The target is the chromosome partitioning protein ParB from Pseudomonadaceae, possibly a single domain of it: MNTPTVIQTSKITPTSDPVRQPDQSQVDAMATSIKEMGILEPILIRKVGKRYEIVPGGGLVRWLAAKKLGIDIIPIRVLQLDDEAFTLSSLIANTSRESIAPKETVGNLERLIEEFGENAAELVMEQMPSLREAAAADPELQARINALLARCKIDSEHAP

The starting design is an 89-residue minibinder: MLSEKEISRKIFKPFERFLYYLDRGEDPEKFQEKFSKNFLKVLFPDDDDIVEISADRYQFYQKLFYLVKNNASSEELESFLEEFEKELQ

Predicted structure:
């Protein structure tokens, strides 16, 4: 990220769809990380009218920790998600947080990419660290994860 | 659109004023809000909610906000002031 796009922290609202609220220990741990390294990953948002809301799974903990620390600007990326994609992202985020089987999560991500293509790639990437860990002992699932990454065209999105 | 150097010049006075009042023993919370408000007005013009800045500039501003809002020590603030003065050159 050579030229981060930033917004005022106060201009973002939390996710409008039901998502499990993080507990305070998660926020405190993230705040410690931000003190040491800053906010390295952009918070994923969409515009709804005159407001910006966090996409489910797009960085609510990072935003809460930034608010706690008094950090008034944060890095963001605006995703072009309609209401259907936003609802699917909420389902995916809840599945990951409730420790639902990684096979179901992979299936939901495959559906997201099938319907929205490269526009959903960053949402898929947000799920990858936890998904890779959860699927570590399952070679068939690892192959499906690798195919998802190939469909996201990760190398071309890291190029200019 | 202001250059990064012009932005730095415009926020230097509010930061210097914040340090001045802190040295006088004034309540830092009163001036933290004024500093933030002034800085955000410079960085985000009326028509823009979202701006692009360089990665180095973002990290600098993030550290600045953190130090101001979390009552950093005099040593930390003076060290950061030296970095800030280099940005004005």

The site combines the target's N-terminal stretch, from Asn2 to Lys11, with the strand carrying Ile73 to Pro75, the loop leading into that strand, and the nearby region around Lys35 and Gly38. The binder's second helix sits against target Gln8, Asp72 and Ile73. The following loop runs along the N-terminal stretch, making backbone hydrogen bonds, and the third helix covers the rest. All structures here are modeled, so read every effect on binding as a prediction rather than a measurement.

Applied together, I53S and F65T are predicted to be highly detrimental to binding. In the starting design, the binder's loop residue Ile53 rests on target Val6 and bonds to the backbone of Pro4, while Phe65 in its third helix covers target Asp72 and Ile73. The mutant has no reliable bound arrangement. Shrinking these hydrophobic side chains to polar ones probably removes too much buried surface, though their effects cannot be separated.

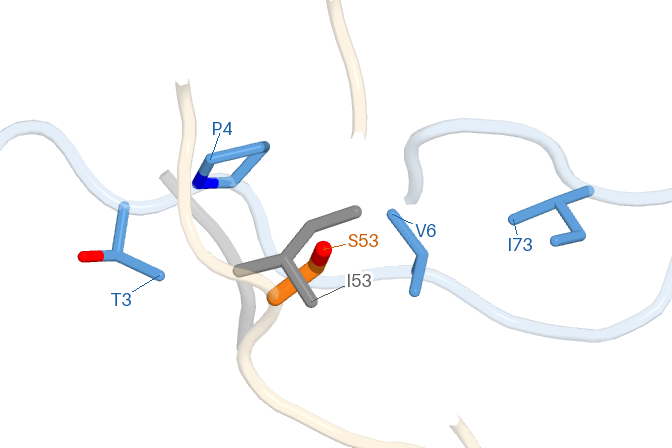
I53S near target Pro4, Val6 and Ile73, with the old side chain in gray, the new one in orange and target residues in blue. Dashes in these pictures mark polar contacts in a single prediction; the text goes by what most predictions agree on, which may be fewer bonds.

Let's talk about S36E with L40A, a pair predicted to hurt binding. Both sit in the binder's second helix. Ser36 donates a hydrogen bond to target Asp72, whereas glutamate puts a negative charge beside that carboxylate. Leu40 lies against target Gln8 and Asp72, but alanine only grazes Gln8. Repulsion, lost packing or both could be responsible.

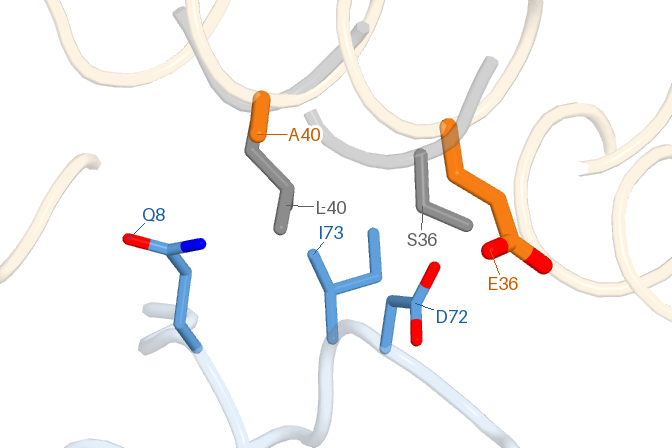
S36E and L40A beside target Gln8, Asp72 and Ile73.

Should the binder carry V51I, its affinity for the target is expected to rise. This loop position keeps its backbone hydrogen bond to target Val6, and the extra carbon now lets the side chain touch Val6 too. Binder Tyr58 also gains a hydrogen bond to the backbone of target Ile73. Isoleucine plausibly fills a little space while keeping the beta-branched shape that suits an extended backbone. This mutant becomes the current lead.

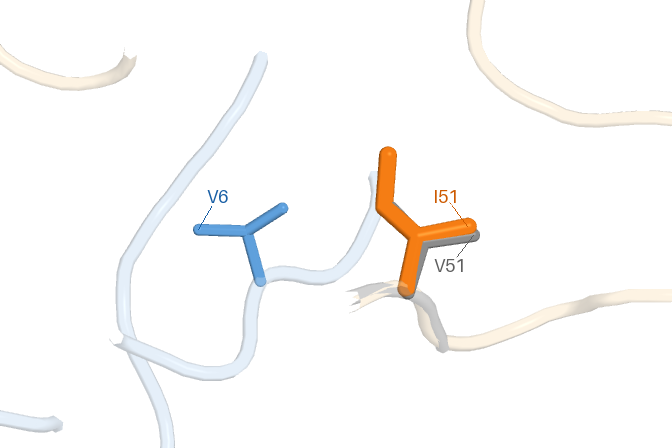
V51I next to target Val6.

The S36T and Y66F double mutant shows poorer predicted binding. Threonine hardly reaches target Asp72, so the serine's hydrogen bond is gone. In the binder's third helix, Tyr66 leans on target Lys35 and Leu69, while phenylalanine only brushes Lys35. Nearby, binder Gln62 and Asn70 lose their hydrogen bonds to the backbone of target Ile39 and Leu69, with Gln62 turning to Ile73 instead. Either substitution could account for the decline.

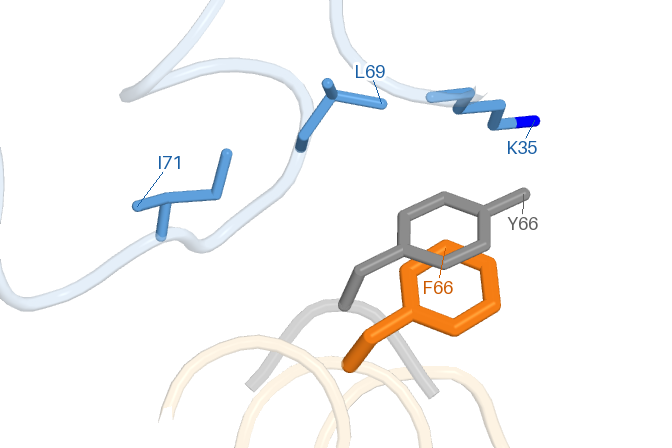
Y66F with target Lys35, Leu69 and Ile71.

With L40Y, the modeled complex seems far more loosely bound. Like the leucine, the binder's new tyrosine contacts target Gln8 and Asp72, and it even adds a hydrogen bond to Asp72. However, binder Ser36 loses its own bond to that aspartate, and contacts along the third helix shift. The ring may be too bulky here. A new hydrogen bond is not necessarily a net gain.

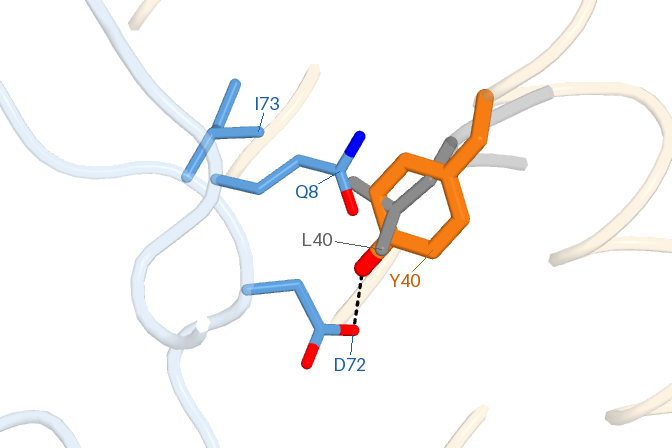
L40Y beside target Gln8, Asp72 and Ile73.

Applied to the current lead, Q62R is predicted to be detrimental to binding. Gln62, in the binder's third helix, nestles against target Gly38 and Ile71 and hydrogen-bonds to the backbone of Ile39. Arginine retains only the Gly38 contact. Its longer, charged side chain seems unable to reproduce the fit of the neutral amide.

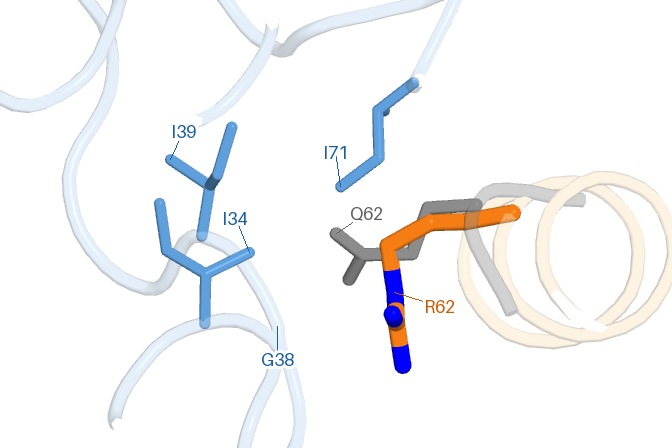
Q62R among target Ile34, Gly38, Ile39 and Ile71.

Consider I51F, which is predicted to hurt binding severely. The binder's Ile51 meets target Val6 through both backbone and side chain, but with phenylalanine no convincing complex emerges. Since valine and isoleucine both fit, a likely explanation is that the large, unbranched-at-beta aromatic side chain disturbs the backbone pairing. Greater hydrophobicity alone is not enough.

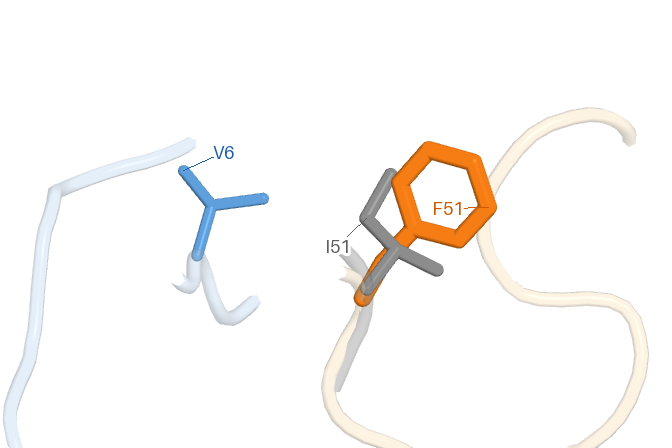
I51F next to target Val6.

Should the binder carry K69L, its affinity is expected to fall. Lys69, in the third helix, lies over target Gly70 and forms a salt bridge with Asp72. Leucine finds hydrophobic partners in target Leu69 and Ile71 but cannot pair with a charge, and binder Tyr58 loses its hydrogen bond to target Ile73. The new packing apparently does not repay these losses.

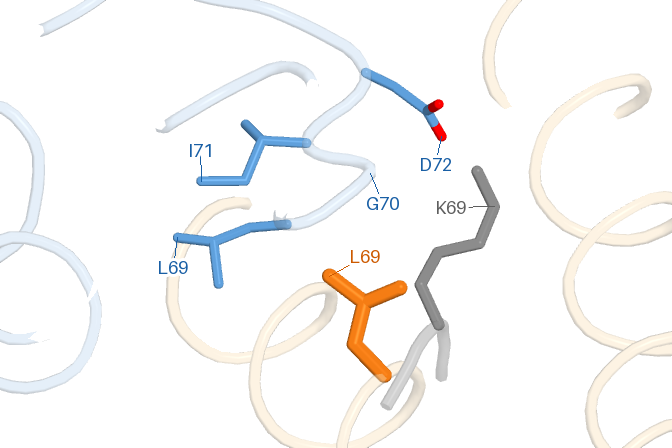
K69L with target Leu69, Gly70, Ile71 and Asp72.

The I50R and Y58F double mutant shows better predicted binding. In the binder's loop, Ile50 contacts target Thr5, Ile7, Tyr52 and Ile76. Arginine keeps Thr5 and trades the remaining packing for a hydrogen bond to Tyr52. In the third helix, Phe58 gives up the tyrosine's hydrogen bond but keeps target Val6, Ile73, Ile74 and Pro75 and adds Pro4 and Ile39, a nonpolar setting that should suit a plain ring.

Elsewhere, binder Asp47 gains a salt bridge with target Lys11, while binder Ile51 loses its side-chain contact with Val6. Neither substitution can be credited alone, and both join V51I in the current lead.

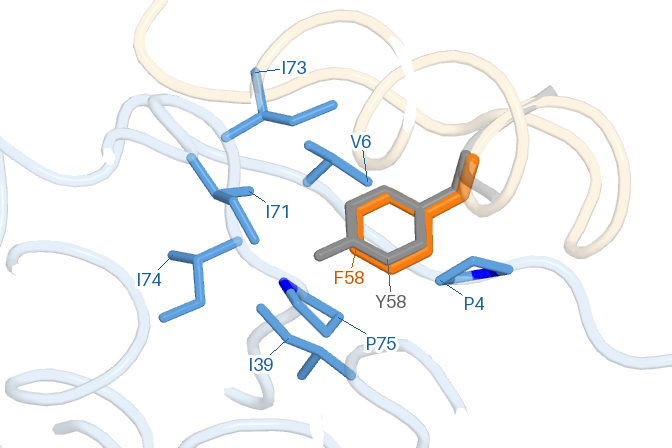
Y58F surrounded by target Pro4, Val6, Ile39, Ile73, Ile74 and Pro75.

With Q62V, the complex seems much more loosely bound, and modeling gives no dependable arrangement. The binder's Gln62 now rests on target Gly38 and Ile39, still bonding to the Ile39 backbone. Valine is shorter, has no side-chain hydrogen-bonding group and is less comfortable in a helix. As with arginine, losing the amide's fit is a plausible cause.

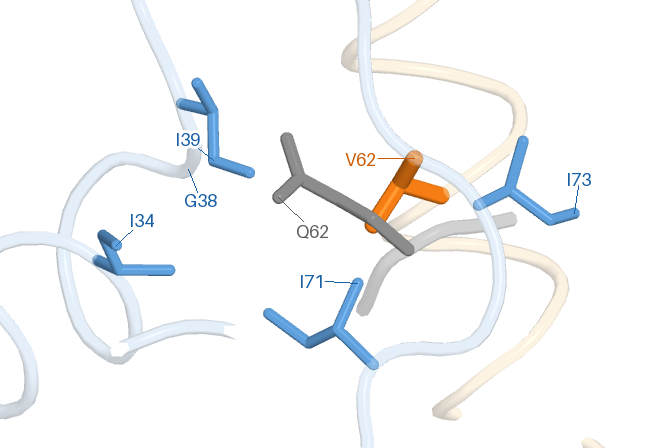
Q62V among target Gly38, Ile39, Ile71 and Ile73.

Applied together, R50Q and N70Q are predicted to be detrimental to binding. The binder's Gln50 preserves the arginine's contact with target Thr5 and hydrogen bond to Tyr52. Gln70, in the third helix, bonds to the backbone of target Leu69 just as asparagine does. The local contacts therefore do not explain the result, although binder Ser36 and Gln59 lose their hydrogen bonds to target Asp72 and Ile39.

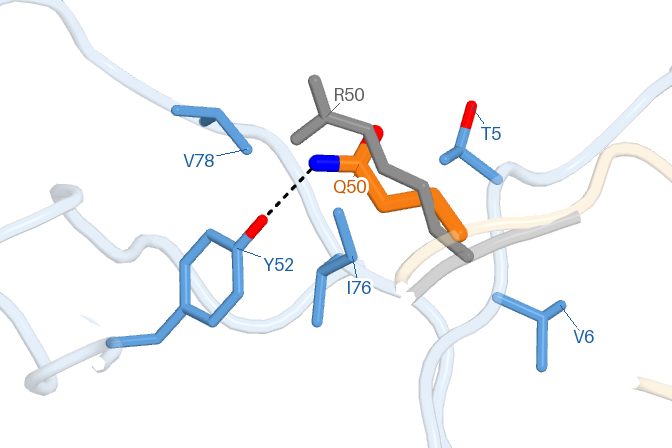
R50Q near target Thr5, Tyr52 and Ile76.

Now take R50Q by itself, which is predicted to leave binding about the same. Glutamine again touches target Thr5 and bonds to Tyr52, and it also reaches Ile7, so a positive charge looks unnecessary at binder position 50. This suggests that the previous decline comes from N70Q, alone or in combination. The current lead keeps Arg50.

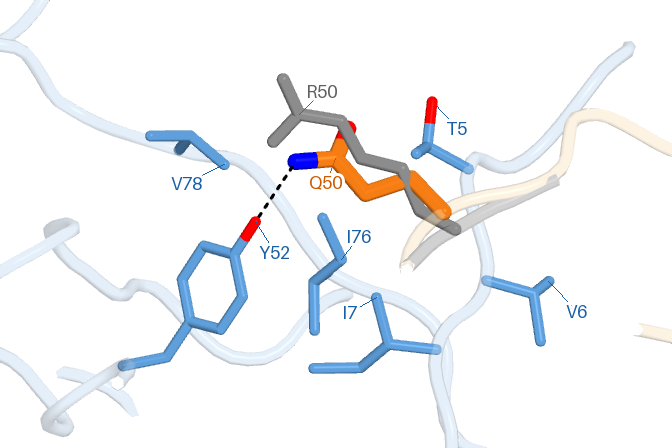
R50Q with target Thr5, Ile7 and Tyr52.

Should the binder carry L40S, its affinity is expected to drop. Serine hydrogen-bonds to target Gln8 but gives up the leucine's packing against Gln8 and Asp72. Binder Ser36 also loses its bond to Asp72, and binder Asp47 its salt bridge with Lys11. Taken with the tyrosine and alanine mutants, this suggests that binder position 40 suits a medium-sized hydrophobic side chain.

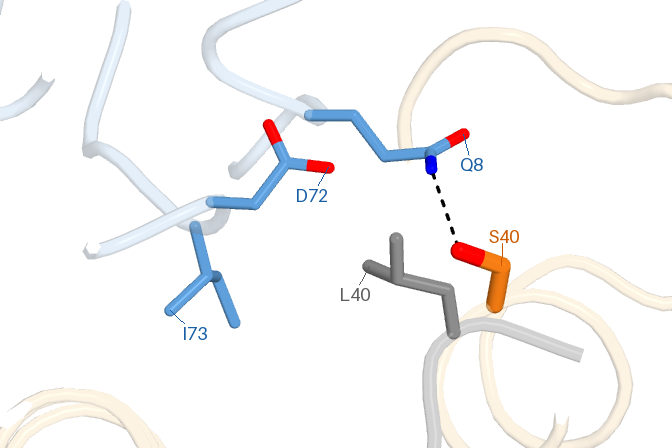
L40S beside target Gln8, Asp72 and Ile73.

The Y66I and K69S double mutant shows far poorer predicted binding. In the current lead, binder Tyr66 spans target Lys35, Leu69 and Ile71, whereas isoleucine reaches only Lys35. Ser69 bonds to the backbone of target Leu69, but the lysine's salt bridge with Asp72 and contact with Gly70 disappear. Both losses probably loosen this end of the third helix, though their shares are unknown.

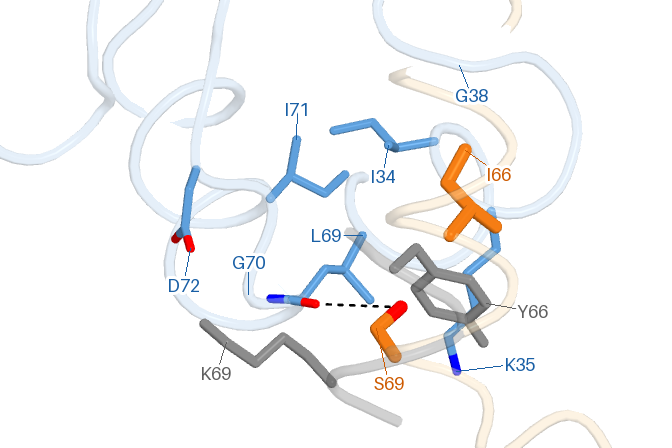
Y66I and K69S with target Lys35, Leu69, Gly70, Ile71 and Asp72.

With S54N and A55V, the modeled complex seems about as tightly bound. Binder loop position 54 only skims target Asn2, Thr3 and Pro4 with either side chain. Val55, at the start of the third helix, keeps the alanine's backbone bond and packing with Asn2 and adds contacts with target Pro4 and Leu40. Losses elsewhere, including the salt bridge from binder Asp47 to target Lys11, may offset these gains. Neither substitution is kept.

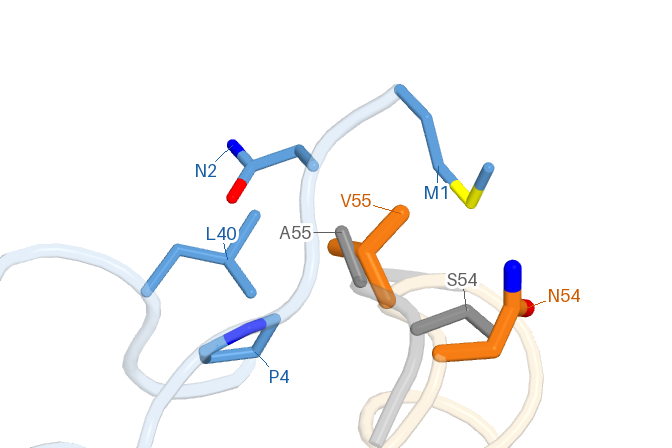
S54N and A55V near target Asn2, Pro4 and Leu40.

Applied to this binder, Q59N is predicted to be roughly neutral for binding. Gln59, in the third helix, hydrogen-bonds to the backbone of target Ile39, while the shorter asparagine makes no lasting target contact. Binder Asp47 again loses its salt bridge with target Lys11. Both interactions appear dispensable, perhaps in part because binder Gln62 still engages Ile39. The current lead is unchanged.

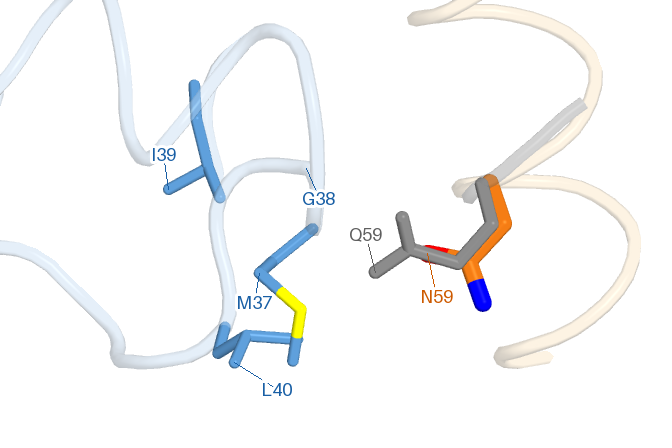
Q59N near target Gly38, Ile39 and Leu40.

Let's talk about Q62L. It is predicted to hurt binding badly, leaving no credible bound arrangement. Leucine is close to glutamine in size and favors helices, yet it cannot replace the hydrogen bond from binder Gln62 to the backbone of target Ile39. Arginine and valine also fail to preserve that bond, so a correctly placed polar group probably matters more here than bulk.

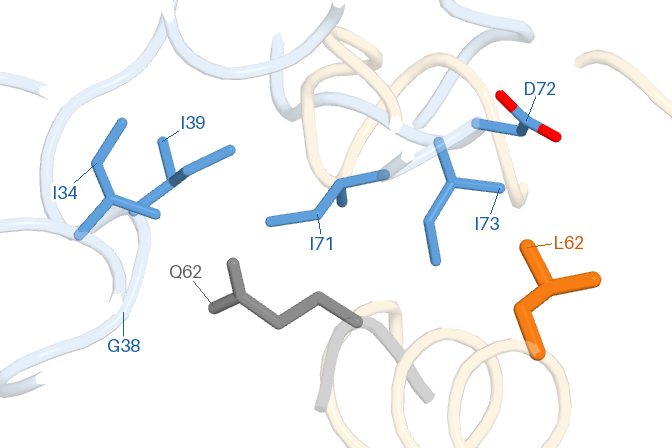
Q62L laid onto the earlier design's pose, among target Gly38, Ile39, Ile71 and Ile73.

Should the binder carry A55S, its affinity is expected to hold roughly steady. Serine keeps both the backbone hydrogen bond and the packing with target Asn2, with only minor contact shifts nearby. Alanine, serine and valine all preserve that bond, as one would expect of a main-chain interaction. The current lead keeps Ala55.

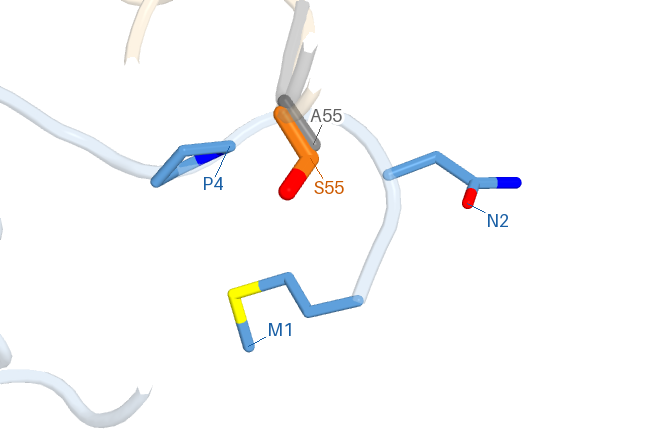
A55S beside target Met1, Asn2 and Pro4.

The best design overall carries I50R, V51I and Y58F. It has a confidently modeled interface and is predicted to bind far better than the starting design: MLSEKEISRKIFKPFERFLYYLDRGEDPEKFQEKFSKNFLKVLFPDDDDRIEISADRFQFYQKLFYLVKNNASSEELESFLEEFEKELQ

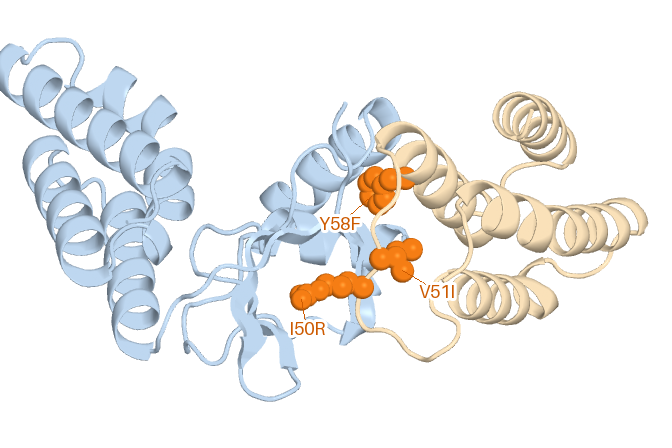
The whole final complex, with the target in pale blue, the binder in pale orange and the side chains that differ from the start as orange spheres.

Against this target, the predictions favor a binder that follows the N-terminal stretch with backbone hydrogen bonds from positions 51, 53 and 55 and covers the hydrophobic surface around target Val6 and Ile73. Binder position 51 does best with isoleucine and does not tolerate phenylalanine. Phe58 fills the center of that surface, flanked by Ile53 and Phe65, although the evidence for these residues comes from paired substitutions. Binder Phe44 covers the same region but is untested.

Around this core, the predictions favor precisely placed polar groups. Binder Gln62 reaches the backbone of target Ile39, and Lys69 and Ser36 engage target Asp72, with the medium-sized Leu40 packed alongside. Binder Tyr66 and Asn70, which hold the area around target Leu69, also seem worth retaining. There is more freedom at binder position 50, where arginine or glutamine can bond to target Tyr52, and at positions 54, 55 and 59.

The predictions argue against replacing Gln62 with a hydrophobic residue or arginine, giving up the positive charge at binder position 69, or making position 40 aromatic or very small. A negative charge beside target Asp72 is probably best avoided too.